# Reading the interface of a minibinder against a STAS/SEC14 domain-containing protein

The target is a STAS/SEC14 domain-containing protein, or possibly one domain of it. Its binding site combines helices rich in aromatic and leucine side chains with loops bearing several charges.

Target sequence: MTITQSDRSTGDILGFVVSGDVTKADYEVLTPAVEAAVEEHGEVKLMLDLTDFRWEKVGAWGADLRFGHEFHEKVARMAIVGHKKWEEGLAHLASPFYAREAAYFEDEDAAWAWLRS

The starting binder, 65 residues in three helices: SEDEAQEAEARELARRPGDEARRYVAFLLAIVLLMARYEGDSPEAREDVEEGLRFLRAFSRILAQ

Predicted starting complex, target first:
Amino acid sequence: MTITQSDRSTGDILGFVVSGDVTKADYEVLTPAVEAAVEEHGEVKLMLDLTDFRWEKVGAWGADLRFGHEFHEKVARMAIVGHKKWEEGLAHLASPFYAREAAYFEDEDAAWAWLRS
Amino acid sequence: SEDEAQEAEARELARRPGDEARRYVAFLLAIVLLMARYEGDSPEAREDVEEGLRFLRAFSRILAQ
Repeated sequence: MTITQSDRSTGDILGFVVSGDVTKADYEVLTPAVEAAVEEHGEVKLMLDLTDFRWEKVGAWGADLRFGHEFHEKVARMAIVGHKKWEEGLAHLASPFYAREAAYFEDEDAAWAWLRS
Repeated sequence: SEDEAQEAEARELARRPGDEARRYVAFLLAIVLLMARYEGDSPEAREDVEEGLRFLRAFSRILAQ
């Protein structure tokens, strides 16, 4: 399992830990969790911990883009936690596709504080 | 096959309205090129870049139809 929900998830703020290579099947974890939270709260905030993330396989890109299309207006903030320069670039480009606002952090606690603010 | 699976995903994505699909192509291309710039000498990263570019070429061809 390369996507798991964080124990720090609370209320309308959902955290996910992403490790290794993301495949289409990983969206079977992510999509229902976000859908349920959007149904309950109307809008959500997401924390994505990419510190152990490697890459998303092309076979997952359909599910990824469907996720963005369905939810981007429902995700008020997306915090991306990582350490790689290209992931920082991803965070700067992500907003039109995945959230109203996206930001990059190397410190997970700072990411959570931003999402609560 | 992997090529057939990639083409099926590209066709599904191309059913999206208007310029939305083209913006996704541009976004995905930017991400592939960023990963290539920062990790591109790894054989595994190079294979992922090539696979990503192959998918985006197929997707772009479908959008041009």

Nothing here was tested in the laboratory, so all structures and effects on binding are a model's predictions. Each candidate is made by mutating the current lead, the best binder so far, and is compared with it.

## Along the binder's second helix

Binder Glu39 forms a salt bridge with target Lys84 and a hydrogen bond with target Trp86, and rests against both. What follows from changing glutamate 39 to alanine?

The candidate is predicted to bind worse. Alanine only grazes Trp86, and binder Ile31 and Leu34 lose their packing on that ring too. The glutamate's polar bonds probably help seat this end of the helix.

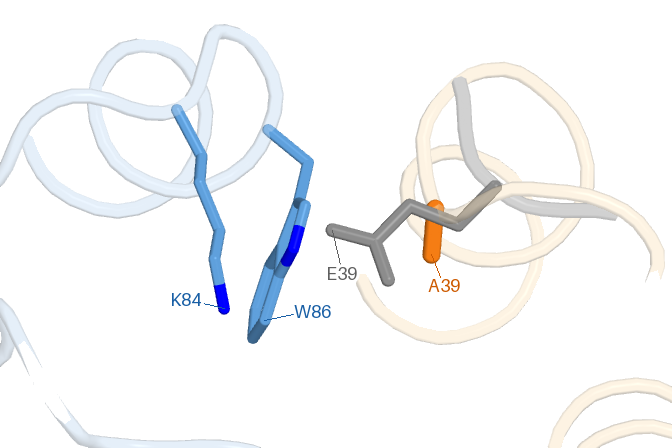
Glutamate 39 to alanine beside target Lys84 and Trp86, with the old side chain gray, the new one orange and target residues blue. Dashes in these pictures mark polar contacts in a single prediction; the text counts only contacts that most of the models share.

Binder Tyr24 lies against target Leu65 and Phe97. How does the mutation of tyrosine 24 to serine fare?

It ranks about the same, and tyrosine stays. Serine keeps the Leu65 contact but loses Phe97, suggesting that the ring contributes little in the starting design.

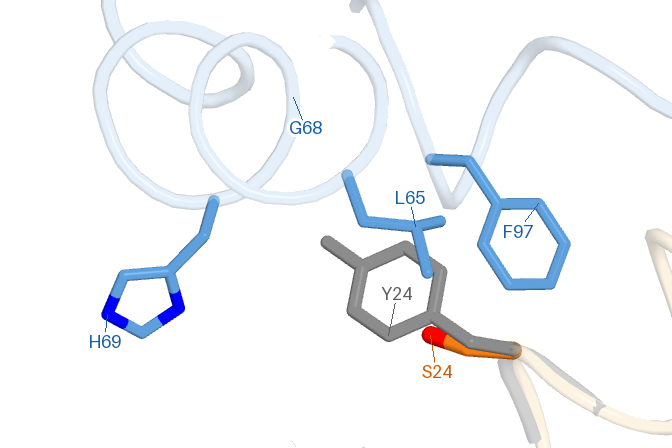
Tyrosine 24 to serine, with target Leu65, His69 and Phe97.

Binder Glu20 touches and hydrogen-bonds to target His69, while binder Leu28 rests on target Trp61. What happens on changing both glutamate 20 to leucine and leucine 28 to arginine?

The pair is predicted to improve binding, and this candidate becomes the current lead. Leu20 meets target Leu65, His69 and Phe97. Arg28 stays on Trp61 and adds salt bridges to target Glu56 and Asp64, while binder Tyr24 gains a hydrogen bond to Asp64. Broader nonpolar contact and charge pairing could both help, but this comparison cannot separate them.

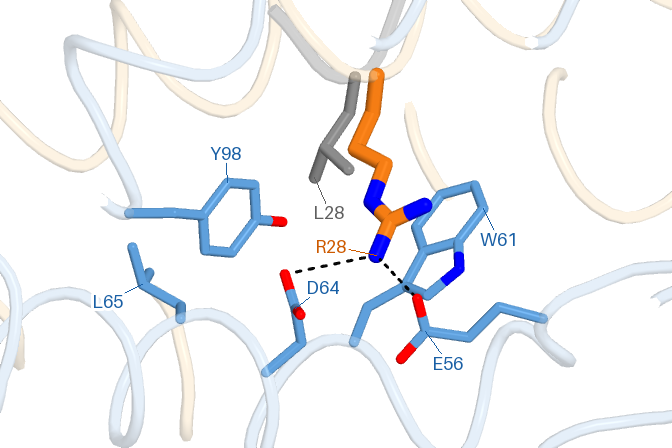
Leucine 28 to arginine, with target Glu56, Trp61 and Asp64.

Binder Arg23 leans on target Phe97. What is the effect of changing arginine 23 to tryptophan?

The candidate ranks lower. Tryptophan also contacts Phe97, and binder Phe27 gains a contact with target Leu90, so the contacts do not explain the decline.

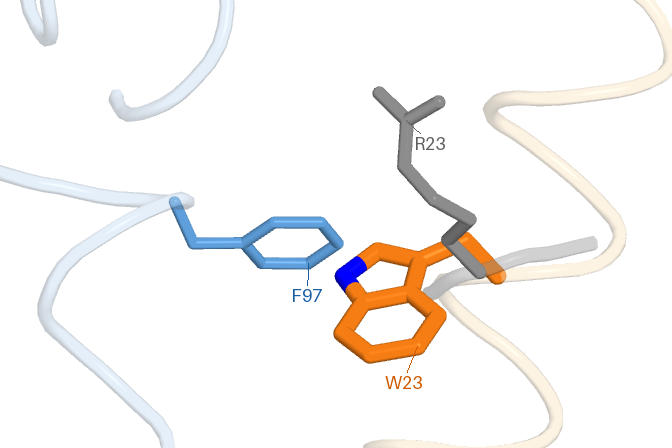
Arginine 23 to tryptophan, beside target Phe97.

Binder Met35 sits against target Trp55 and Trp86. Where does changing methionine 35 to tyrosine leave the design?

It is superior by the score, and Tyr35 joins the current lead. Tyrosine keeps both tryptophan contacts and hydrogen-bonds to target Arg54. Either the aromatic ring or its hydroxyl could be responsible.

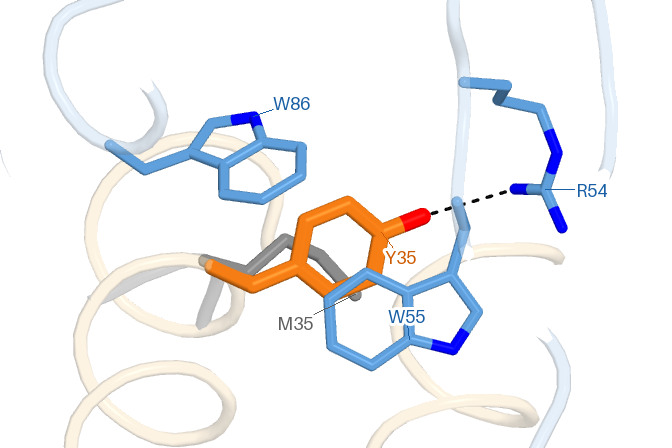
Methionine 35 to tyrosine, with target Arg54, Trp55 and Trp86.

## Around the target's tryptophans and neighboring charges

Binder Arg28 pairs with target Glu56 and Asp64 while lying on Trp61. What comes of changing arginine 28 to lysine?

Predicted binding is essentially unchanged, and arginine is retained. Lysine keeps the Glu56 bridge and the Trp61 contact but gives up Asp64. A long positive side chain with one salt bridge appears sufficient.

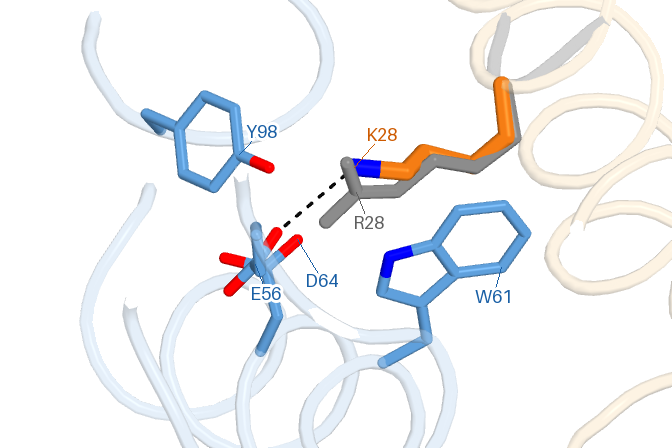
Arginine 28 to lysine, with target Glu56, Trp61 and Asp64.

Binder Tyr35 hydrogen-bonds to target Arg54 and touches Trp55 and Trp86. What if the hydroxyl is removed by changing tyrosine 35 to phenylalanine?

The two rank about level, so tyrosine remains. Phenylalanine contacts both tryptophans without the hydrogen bond. The advantage over methionine therefore probably comes from the ring, which offers the tryptophans a broad, rigid surface.

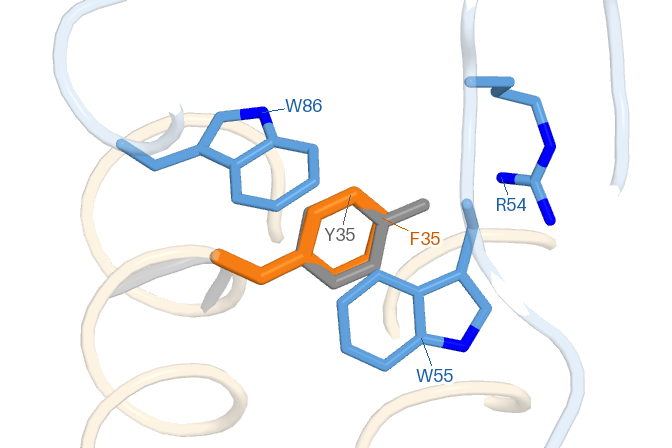
Tyrosine 35 to phenylalanine, with target Arg54, Trp55 and Trp86.

Binder Ile31 nestles among target Trp55, Trp86 and Leu90. How does the design respond to changing isoleucine 31 to phenylalanine?

It is predicted to bind far worse. The ring keeps those partners and reaches target Glu56, but binder Leu34 loses target Gly89 and binder Tyr38 loses target Lys85. The larger side chain may wedge the next turns of the helix away from the target.

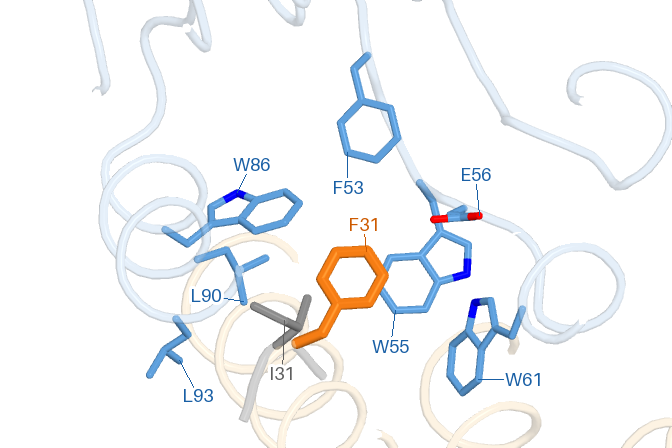
Isoleucine 31 to phenylalanine, among target Trp55, Glu56, Trp86 and Leu90.

Binder Arg28 bridges to target Glu56 and Asp64 and covers Trp61. What does reverting arginine 28 to leucine do, with binder Leu20 left in place?

The reversion is predicted to impair binding. Leucine holds only Trp61, binder Leu20 loses target Leu65 and Phe97, and binder Tyr24 loses a hydrogen bond to the Trp61 backbone. This isolates a contribution from Arg28, and since lysine serves about as well, positive charge is the likely reason.

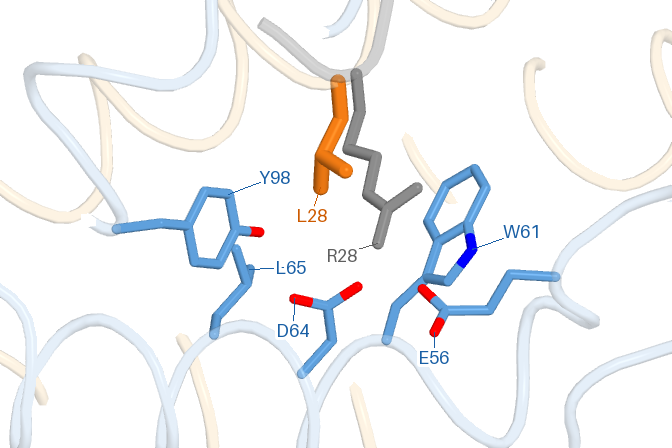
Arginine 28 to leucine, with target Glu56, Trp61 and Asp64.

In the current lead, Tyr24 hydrogen-bonds to target Asp64 and the Trp61 backbone, besides touching Leu65 and Phe97. How does changing tyrosine 24 to lysine compare?

It is inferior by the score. Lysine keeps Leu65 and Phe97, makes a salt bridge with Asp64 and bonds to target Tyr98, but loses the backbone bond. Burying a charge among nonpolar groups may cost more than these contacts repay. The tolerated serine was uncharged, and was tried before Tyr24 had its hydrogen bonds.

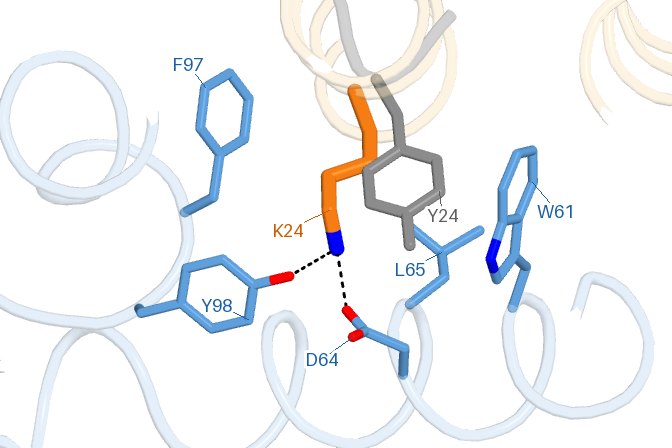
Tyrosine 24 to lysine, with target Trp61, Asp64, Leu65, Phe97 and Tyr98.

Binder Tyr38 lies across target Lys85 and Trp86. What results from changing tyrosine 38 to lysine?

The candidate ranks far lower. Lysine retains Trp86 but no longer contacts Lys85. It probably covers the tryptophan less well than a ring does, and its charge may be unwelcome near target Lys84 and Lys85.

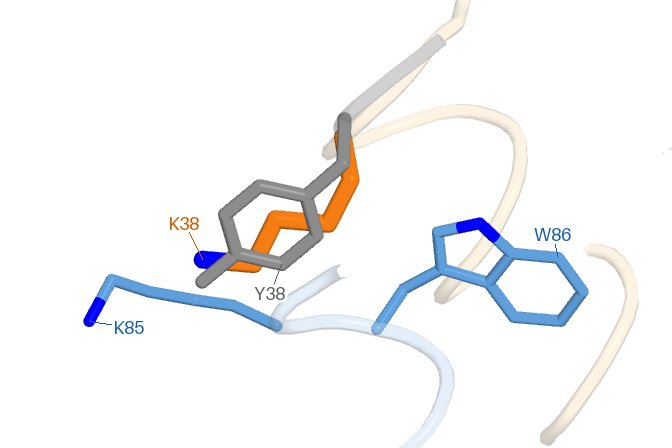
Tyrosine 38 to lysine, beside target Lys85 and Trp86.

On the third helix, binder Asp48 forms salt bridges with target Arg54 and Lys57 and touches Trp55. What about changing aspartate 48 to phenylalanine?

This mutation is predicted to impair binding greatly. Phenylalanine still meets Trp55, but both bridges vanish, as do binder Tyr35's bond to Arg54 and binder Val32's contact with target Trp61. This positively charged stretch of loop seems to need an acidic partner.

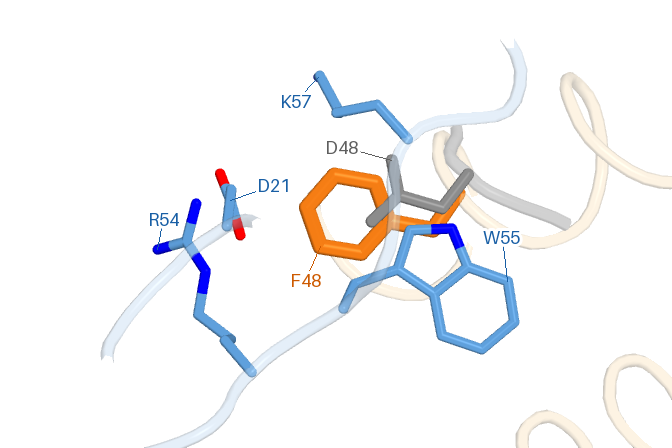
Aspartate 48 to phenylalanine, with target Arg54, Trp55 and Lys57.

Binder Tyr24 engages target Trp61, Asp64, Leu65 and Phe97, and binder Tyr35 engages target Arg54, Trp55 and Trp86. How does a candidate combining tyrosine 24 to tryptophan with tyrosine 35 to methionine fare?

It is far inferior by the score. Trp24 touches Trp61 and Leu65 and bonds to Asp64, but loses Phe97 and the backbone bond. Met35 touches only Trp55. Methionine already ranked below tyrosine there, so it probably accounts for some of the drop, and the tryptophan's share is unknown.

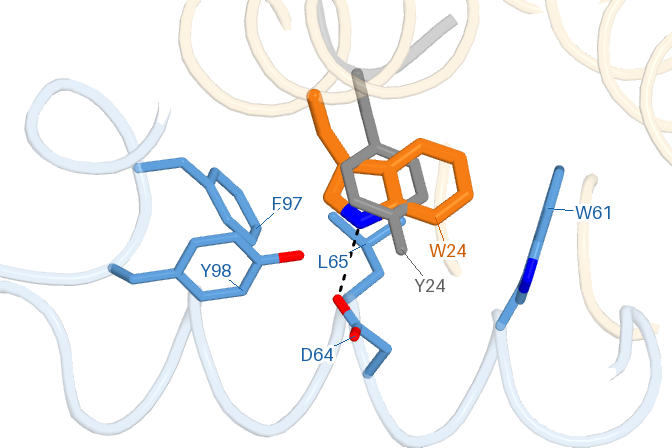
Tyrosine 24 to tryptophan, with target Trp61, Asp64, Leu65 and Phe97.

Binder Val32 contacts target Trp55 and Trp61. What is the effect of changing valine 32 to leucine?

The ranking hardly moves, and valine is kept. Leucine meets the same two rings, so there seems to be room for an extra carbon but no reward for it.

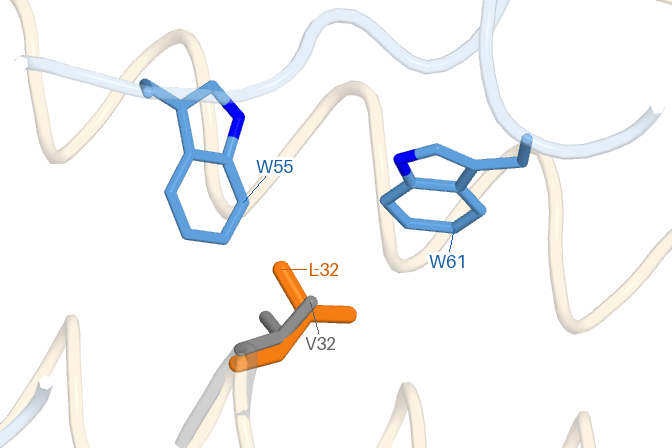
Valine 32 to leucine, beside target Trp55 and Trp61.

## The rim of the interface

Binder Pro17, in the first helix, has no lasting contact with the target. What happens on changing proline 17 to phenylalanine?

The candidate is predicted to bind better and becomes the current lead. Phe17 lies against target Leu65, Arg66 and His69. Binder Glu9 also gains a salt bridge to Arg66, and binder Tyr24 settles against target Trp61. The ring probably helps by covering more target surface, though removing proline may also let the backbone adjust.

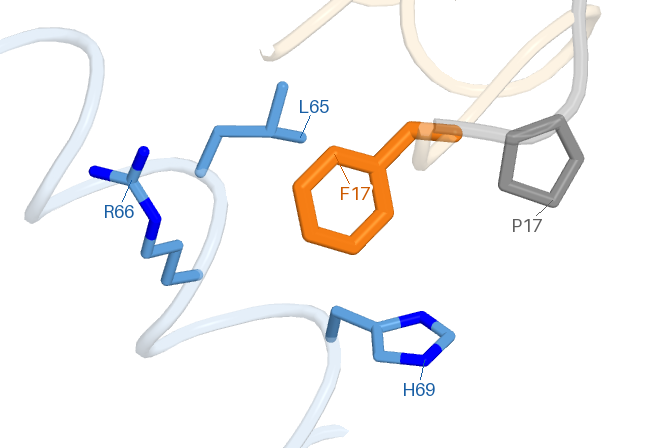
Proline 17 to phenylalanine, with target Leu65, Arg66 and His69.

Binder Ala26 has no regular target partner, and binder Ala30 just brushes target Leu93. What follows from changing alanine 26 to glutamate and alanine 30 to arginine?

Predicted binding stays much the same, and neither mutation is carried forward. Glu26 remains unengaged, while Arg30 makes fuller contact with Leu93, perhaps too peripheral to matter.

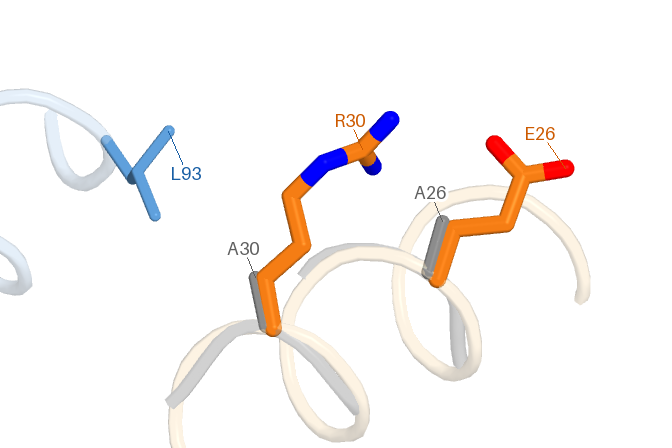
Alanine 30 to arginine and alanine 26 to glutamate, with target Leu93.

Binder Gln6 only skims target Val58, and binder Asp41 sits in a loop without a consistent target contact. How does changing glutamine 6 to asparagine along with aspartate 41 to glutamate compare?

The candidate is comparable by the score, and the current lead stands. Asn6 lightly touches target Val58 and Gly59, and Glu41 finds no partner. Both mutations preserve the chemistry of positions that seem to contribute little.

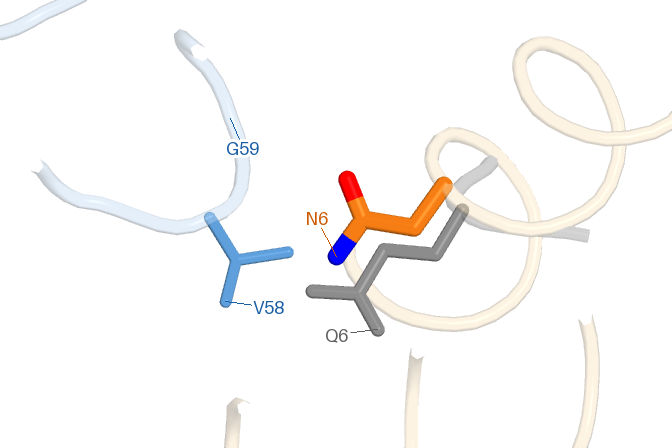
Glutamine 6 to asparagine, near target Val58 and Gly59.

Binder Glu44 rests on target Arg54 and forms a salt bridge with it, but also sits near the negative target Asp21. What does changing glutamate 44 to arginine do?

It ranks about the same, so glutamate stays. Arginine bridges to Asp21 while lying against the positive Arg54. Each charge has one attractive and one repulsive neighbor here, which plausibly evens things out.

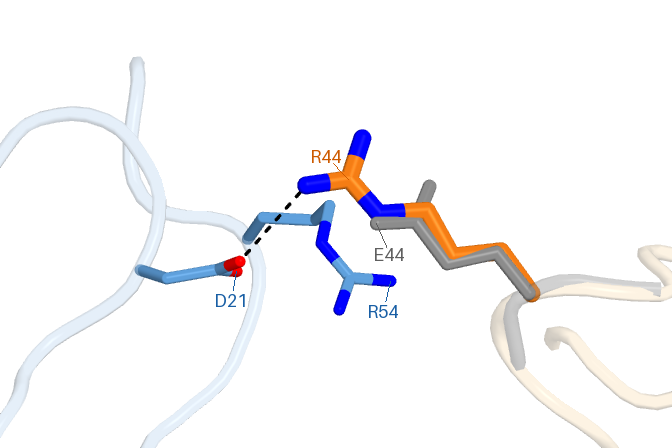
Glutamate 44 to arginine, with target Asp21 and Arg54.

Binder Phe17 covers target Leu65, Arg66 and His69, and binder Glu44 pairs with target Arg54 near Asp21. What results from changing phenylalanine 17 to aspartate together with glutamate 44 to glutamine?

The candidate is predicted to bind worse. Asp17 makes no stable target contact, and binder Leu13 and Tyr24 lose packing on target Gly62 and Trp61, respectively. Gln44 touches Arg54 without a salt bridge. Since position 44 tolerated a charge reversal, the mutation at 17 is the likelier cause, though it was not tried alone.

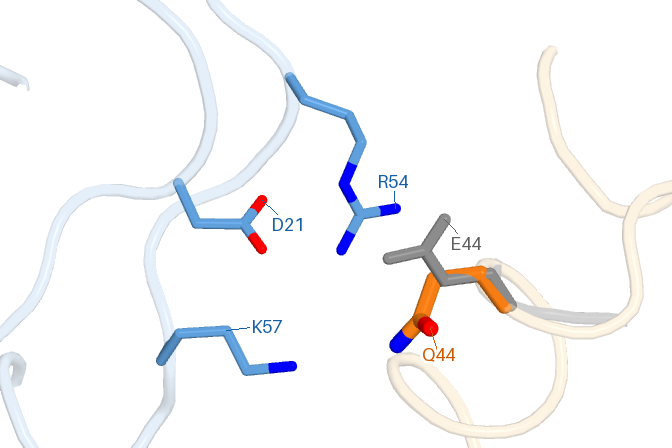
Glutamate 44 to glutamine, with target Asp21, Arg54 and Lys57.

## The interface as a whole

The best design carries proline 17 to phenylalanine, glutamate 20 to leucine, leucine 28 to arginine and methionine 35 to tyrosine. It ranks far higher than the start, and its interface is predicted with confidence.

Final sequence: SEDEAQEAEARELARRFGDLARRYVAFRLAIVLLYARYEGDSPEAREDVEEGLRFLRAFSRILAQ

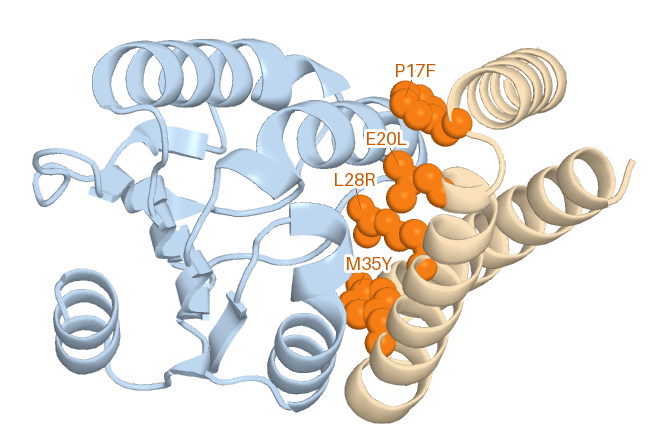
The final complex, with the target pale blue, the binder pale orange and side chains that differ from the start as orange spheres.

The predictions favor a binder whose second helix lays well-fitted nonpolar side chains over target Trp55, Trp61 and Trp86. That means isoleucine at binder position 31, valine or leucine at 32, tyrosine or phenylalanine at 35, and tyrosine at 38. Toward target Leu65, His69 and Phe97, they favor phenylalanine at binder position 17, alongside Tyr24 and Leu20, although the leucine's own benefit was never isolated.

Around that core, they favor complementary charges: arginine or lysine at binder position 28 near target Glu56 and Asp64, and aspartate at 48 for target Arg54 and Lys57. Glutamate is also preferred to alanine at 39, beside target Trp86. Binder positions 6, 26, 30, 41 and 44 appear more permissive.

The changes to avoid, by these predictions, are a bulky ring at 31, a nonpolar ring in place of the acid at 48, lysine at 24 or 38, tryptophan at 23, and loss of the positive charge at 28.